Nanobody design against an Xcc1710-like domain-containing protein from Thiolapillus brandeum

Target sequence: MKFAQDHINSKYVIEACEPGRIQVASQIFSHNMLIMPERLLQPWEVTSMDELSTRQLHALATHEPDVIILGTGQHQVFPHPSLFKPLMQAGIGWEVMPTDAACRTYNILHGEDRRVLAALIL

Starting nanobody (VHH): QVQLVESGGGLVQAGDSLRLACAASGITLSTRNTGWFRQAPGKEREYIARILVLLNEAYYADSVKGRYTISRDNAKNTAYLQMNSLKPEDTANYYCAADVGRRFFSGYFASAYWGQGTQVTVSS

Predicted structure:
Amino acid sequence: MKFAQDHINSKYVIEACEPGRIQVASQIFSHNMLIMPERLLQPWEVTSMDELSTRQLHALATHEPDVIILGTGQHQVFPHPSLFKPLMQAGIGWEVMPTDAACRTYNILHGEDRRVLAALIL
Amino acid sequence: QVQLVESGGGLVQAGDSLRLACAASGITLSTRNTGWFRQAPGKEREYIARILVLLNEAYYADSVKGRYTISRDNAKNTAYLQMNSLKPEDTANYYCAADVGRRFFSGYFASAYWGQGTQVTVSS
Repeated sequence: MKFAQDHINSKYVIEACEPGRIQVASQIFSHNMLIMPERLLQPWEVTSMDELSTRQLHALATHEPDVIILGTGQHQVFPHPSLFKPLMQAGIGWEVMPTDAACRTYNILHGEDRRVLAALIL
Repeated sequence: QVQLVESGGGLVQAGDSLRLACAASGITLSTRNTGWFRQAPGKEREYIARILVLLNEAYYADSVKGRYTISRDNAKNTAYLQMNSLKPEDTANYYCAADVGRRFFSGYFASAYWGQGTQVTVSS
């Protein structure tokens, strides 16, 4: 497999998003996951919005994205703003939305060549 | 100078409807996420609805889903909240908010322009 060459030219686009399932790179995933233009990270250790912590958001910041899109599952969840202090301190933009909207937002930002990280709860 | 002015609040009975308006000046709402929040006495401010401008889609808190509708009139630079089937627990000050950043670098209203609020009181 021509891993390094293909990886440099590969752009991960979310091809489909359904409750509990997401299609990327012609594969179906059913675990919570992180998606960036050049890499996928799965499973994401966060299992639900109730368990999301400032430490876990700090860990997302270490990928140095310009913006983080948090997909909260099938329903809009609005976490307390203090949870996002690590992103604010790092100067990283973020938005919080249901996962289907997060998938579409990720694709738009990726298509605009933005350094976007999607953190998705399926 | 930026101003958001809410109007349309008042005293109503359970089961009634109200329509709130949020008129903006000094900024353009069509390029910003716009939302409604409420705060009951002794409680924290609660998200209830927003328009995500990038997708031009509305999202709602579960407590109001199906009863409230957010919309906007871009020609009037005004956002609206239609509230149907009102309950006494909907009693609160209602606030309009617009993200300071255009599109989405706002952090979901972490940096926002806010109105002064309009009181809605629902009697049983």

The site centres on the target's strand running from Gly93 to Met97, flanked by loop residues Gln76 and Phe78 and a helix bearing Arg104, Ile108 and Leu109. Initially, the binder's CDR2 meets this helix and reaches the strand, while CDR3 lies along the strand. All structures and outcomes here are computed predictions, and none comes from an experiment.

Numbering is sequential along each chain, with no antibody scheme applied. Residues belong to the binder unless marked as the target's. Each variant is built on and compared with the template, the best design so far.

E57A+D99N+R103A+Y108W scores far below the starting design and yields no reliable pose. In the template, Glu57 and Arg103 form salt bridges with target Arg104 and Glu112, Asp99 sits near the like-charged target Glu95, and Tyr108 lies against target Phe78, Phe84, Trp94 and Val96. Removing the charge at 99 may not make up for two lost bridges and a larger ring at 108.

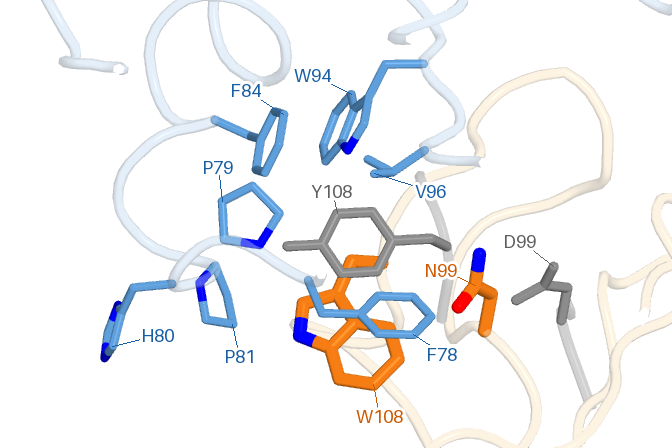
Y108W and D99N, with target Phe78, Phe84, Trp94 and Val96; old side chains are gray, new ones orange and target residues blue. The close-ups each come from a single predicted structure, whose polar contacts are dashed; the description keeps to bonds found in a majority of the models.

V53A+F104G+Y108G+A110V is predicted to be beneficial and becomes the template. The glycines give up Tyr108's contacts and Phe104's packing against target Val67, Glu95 and Leu109. Val110 meets target Trp94 as alanine did, position 53 makes no lasting contact either way, and Arg50 gains target Phe78. Neither aromatic side chain is essential in this combination; perhaps a slimmer CDR3 settles more easily against the strand.

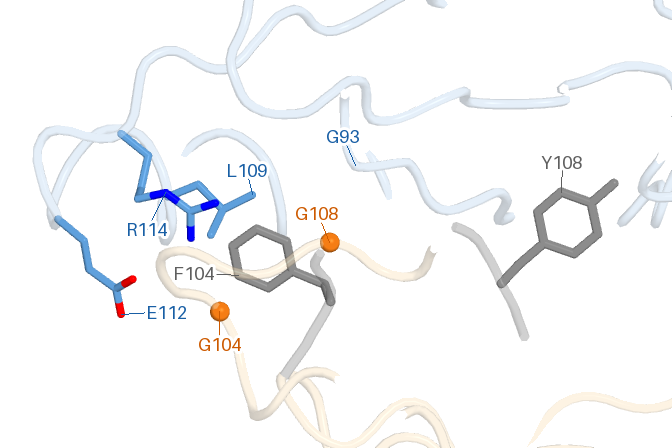
Y108G and F104G, with the old binder laid onto the new pose beside target Gly93, Leu109, Glu112 and Arg114.

L55W+D99H+G104E+V110F is predicted to bind much worse. Leu55 rests on target Ala101 and Arg104, whereas tryptophan meets target Arg104, Thr105 and Ile108. Phe110 reaches target Met88 as well as Trp94, His99 grazes target Glu95, and Glu104 finds no steady partner. The pose shifts, and Leu54 leaves target Ile108, suggesting that the larger side chains gain contacts by displacing the binder.

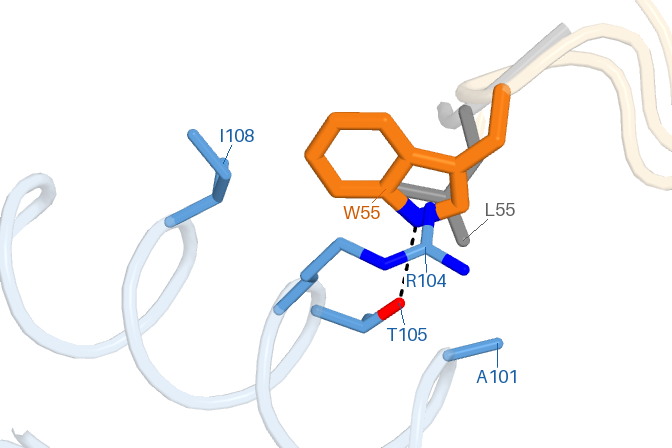
L55W, with target Ala101, Arg104, Thr105 and Ile108.

V100Q+S106T scores above the template and replaces it. Neither valine nor glutamine at CDR3 position 100 holds a contact with the target. Thr106 just brushes target Trp94, where serine had no steady contact. So little changes at the interface that the contacts do not explain the gain, though threonine's branched side chain might steady the loop.

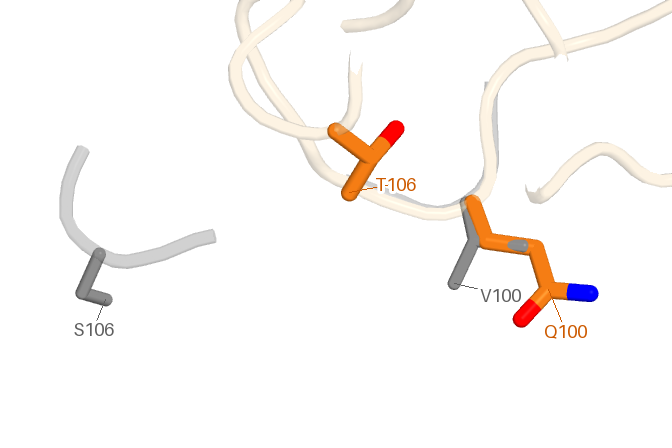
S106T and V100Q, with the old binder laid onto the new pose and no target residue near enough to draw.

With R50L+V110T, the predicted effect is strongly deleterious. Arg50, in CDR2, forms a salt bridge with target Glu95, hydrogen bonds to target Gln76 and the Val96 backbone, and lies against target Phe78. Leucine only packs against target Gln76, to which Tyr47 and Tyr60 also lose their hydrogen bonds. The more polar Thr110 keeps target Pro81 and Trp94 but loses Met88. New contacts from Tyr59 and Asp62 apparently cannot compensate.

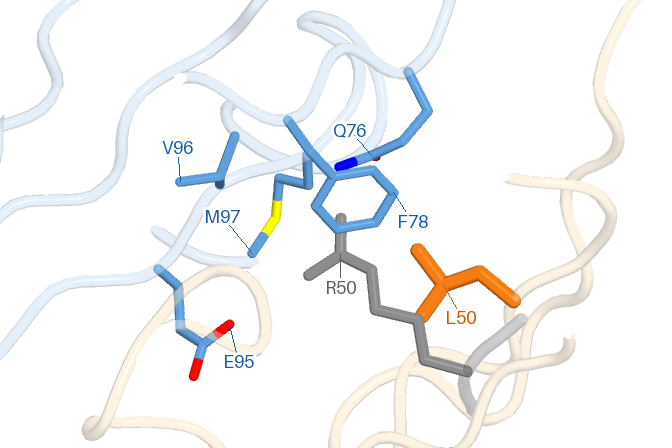
R50L, with target Gln76, Phe78, Glu95 and Val96.

R50K+L55V also falls far below the template. Lysine retains the charge and the contacts with target Phe78 and Val96, but loses those with target Glu95 and Gln76. Arginine's broad guanidinium group can probably serve several partners in a way that a single amine cannot. The shorter Val55 also trades target Ala101 and Arg104 for Thr105, so the loss cannot be assigned to lysine alone.

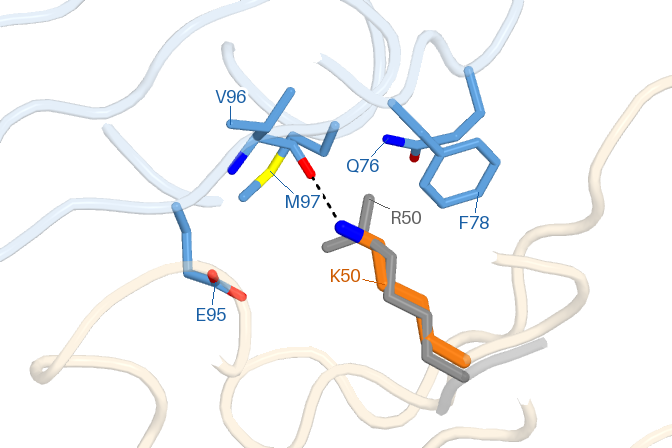
R50K, with target Gln76, Phe78, Glu95 and Val96.

R103Y+T106S is predicted to bind worse. Arg103, in CDR3, pairs with target Glu112 but also sits near the positive target Arg114; tyrosine sheds both the attraction and the repulsion and makes no stable contact. Ser106 only skims target Trp94 and Glu95. Elsewhere, hydrogen bonds from Asn33 to target Glu95 and Tyr47 to target Gln76 disappear. Either change could be responsible.

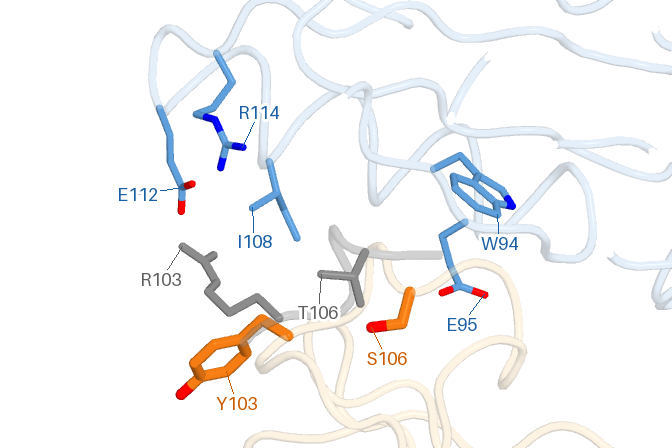
R103Y and T106S, with target Trp94, Glu95, Glu112 and Arg114.

E57P+G108N scores far lower, and its placement on the target is uncertain. Proline cannot reproduce Glu57's salt bridge with target Arg104 and may distort CDR2. Gly108 hydrogen bonds through its backbone to target Glu95, a close approach that could be harder with an asparagine side chain.

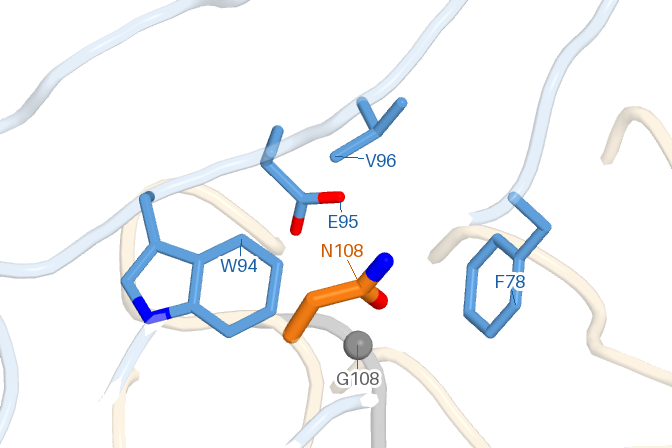
G108N, with target Phe78, Trp94, Glu95 and Val96.

D99P+R103M+F105Y+G108N is predicted to be strongly deleterious. Phe105, in CDR3, packs against target Val67 and Leu109 and forms a backbone hydrogen bond with target Trp94. Tyrosine keeps target Leu109 and bonds to target Arg114, but loses the other contacts, as though its hydroxyl draws it away from the nonpolar patch. Asn108 swaps the bond to target Glu95 for packing on target Trp94. Pro99 leaves target Glu95, and Met103 lies against target Arg114 with no salt bridge.

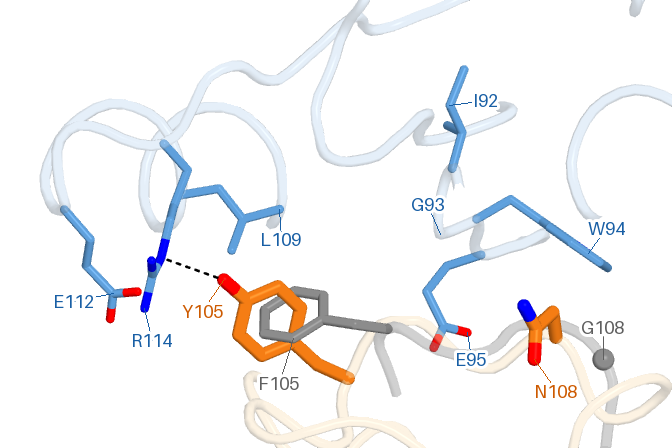
F105Y and G108N, with target Trp94, Glu95, Leu109 and Arg114.

For E57Q+F105V, predicted binding is much worse, with no dependable pose. Glutamine has glutamate's size but lacks the charge that complements target Arg104. Valine is hydrophobic but probably too short to span target Val67 and Leu109 as Phe105 does. Both sides of the interface may be weakened at once.

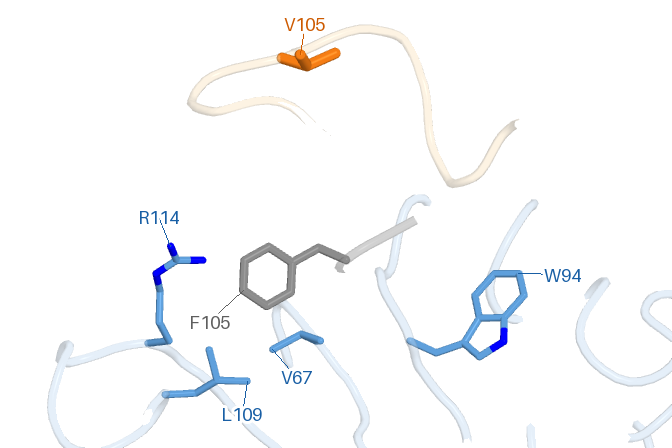
F105V, with the variant laid onto the template's pose beside target Val67, Trp94, Leu109 and Arg114.

R50D+Y59Q scores below the template. Aspartate only grazes target Gln76 and Phe78, losing arginine's salt bridge and hydrogen bonds. Gln59 keeps tyrosine's contact with target Pro98 and adds target Gln76. As with leucine at 50, Tyr47 and Tyr60 stop hydrogen bonding to target Gln76, which suggests that Arg50 helps organize its neighbours.

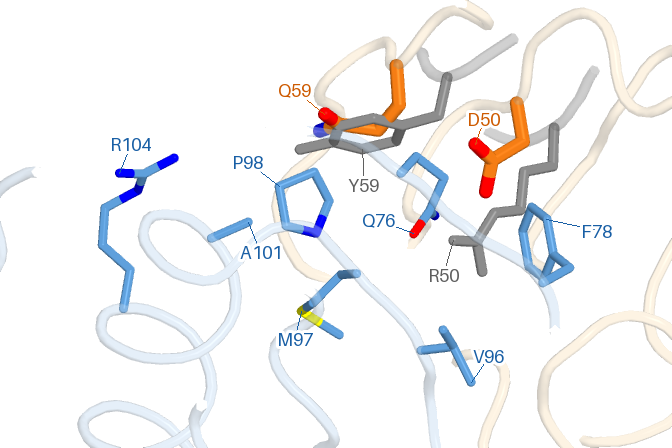
R50D and Y59Q, with target Gln76, Phe78, Val96 and Pro98.

G101T+R103Y is predicted to bind better and is carried forward. Neither new residue holds a target contact, and Arg103's attraction to target Glu112 again goes along with its repulsion from target Arg114. Phe105 now also packs against target Gly93 and Trp94, possibly because CDR3 sits differently. R103Y scored lower when paired with T106S, so its companion matters: Thr101, the retained Thr106 or both may account for the difference.

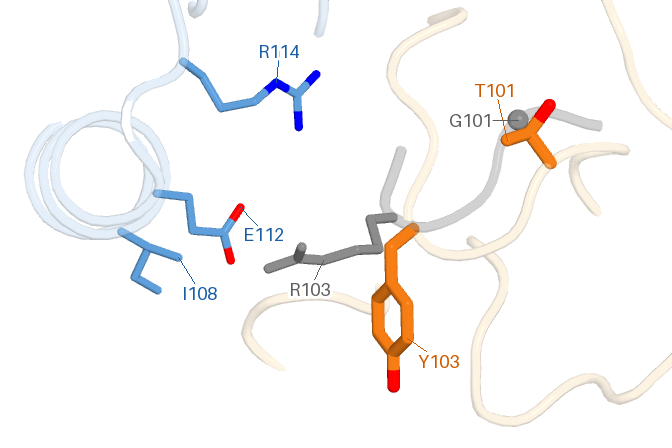
R103Y and G101T, with target Ile108, Glu112 and Arg114.

N33K+L54E+L55N+F105M scores far below the new template and cannot be placed with confidence. Asn33, in CDR1, only brushes target Glu95, so lysine could in principle add a charge pair. However, polar residues replace the leucines that cover target Ile108, Ala101 and Arg104, and flexible methionine replaces the ring at 105. Loss of hydrophobic fit is a plausible cause.

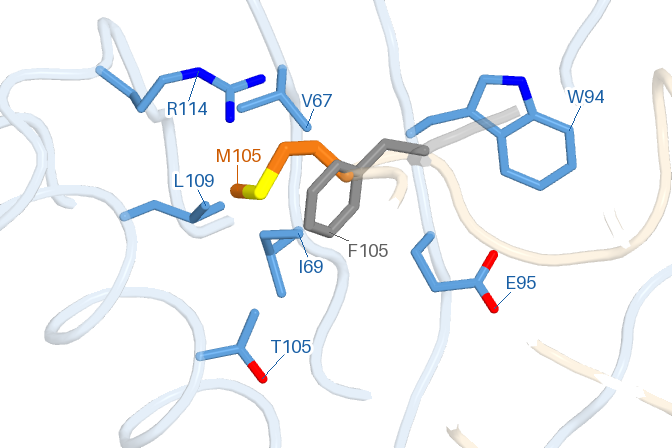
F105M, with the variant laid onto the template's pose beside target Val67, Ile69, Trp94 and Leu109.

A strongly deleterious effect is predicted for T101G+R102K+T106S+G108E. Positions 101 and 102 stay clear of the target, and serine at 106 skims target Trp94 as threonine does. Glu108, like glycine, touches the target only lightly, but brings a negative charge near target Glu95. That repulsion, or the removal of both threonines, may alter the fit; Tyr47 and Tyr60 lose their hold on target Gln76.

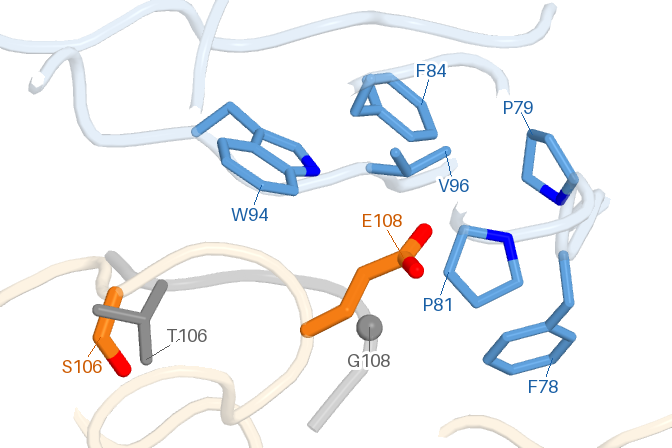
G108E and T106S, with target Phe78, Pro79, Trp94 and Val96.

L52A+V110A is predicted to bind far worse. Leu52, in CDR2, packs against target Glu95 and Met97, and alanine holds neither. Val110 nestles against target Pro81, Met88 and Trp94, while alanine makes only glancing contact with the latter two. Both changes probably leave gaps, and the hydrogen bonds from Tyr47 and Tyr60 to target Gln76 are lost as well.

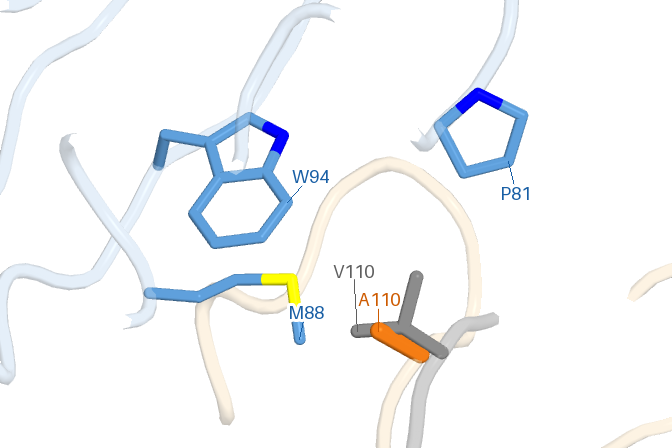
V110A, with target Pro81, Met88 and Trp94.

The best design overall carries V53A+V100Q+G101T+R103Y+F104G+S106T+Y108G+A110V. It scores far above the start, and its modelled interface is confident.

Final sequence: QVQLVESGGGLVQAGDSLRLACAASGITLSTRNTGWFRQAPGKEREYIARILALLNEAYYADSVKGRYTISRDNAKNTAYLQMNSLKPEDTANYYCAADQTRYGFTGGFVSAYWGQGTQVTVSS

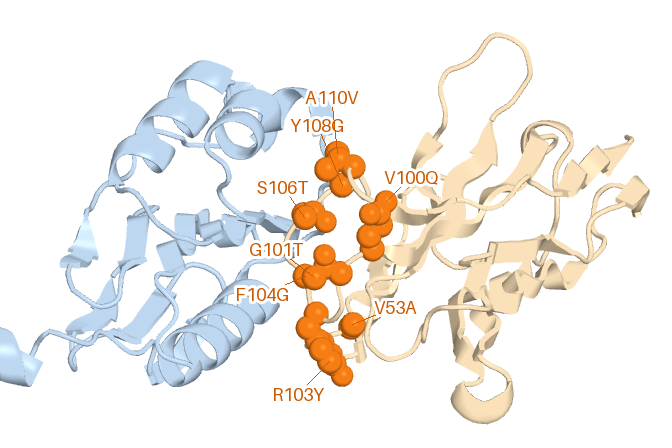
The final complex, with the target pale blue, the binder pale orange and side chains that differ from the start shown as orange spheres.

The predictions favor a polar centre with well-fitted hydrophobic groups around it, although no change was tested alone. Keep arginine at 50 to link target Gln76, Phe78, Glu95 and Val96, supported by framework Phe37, Tyr47 and Tyr60. Keep an acid at 57 opposite target Arg104, and leucines at 52, 54 and 55 against target Met97 and the helix. In CDR3, the preferred arrangement has phenylalanine at 105 on target Val67, Ile69 and Leu109, backbone hydrogen bonds from 105 and Gly107 to target Trp94, and valine at 110 against target Pro81, Met88 and Trp94.

Glycines at 104 and 108 and threonines at 101 and 106 accompany the better scores despite making little contact, and the salt bridge from 103 is dispensable. The predictions argue against replacing Arg50, even with lysine, uncharging 57, adding a side chain back at 108, or changing the size or polarity of the residues at 52, 55, 105 and 110.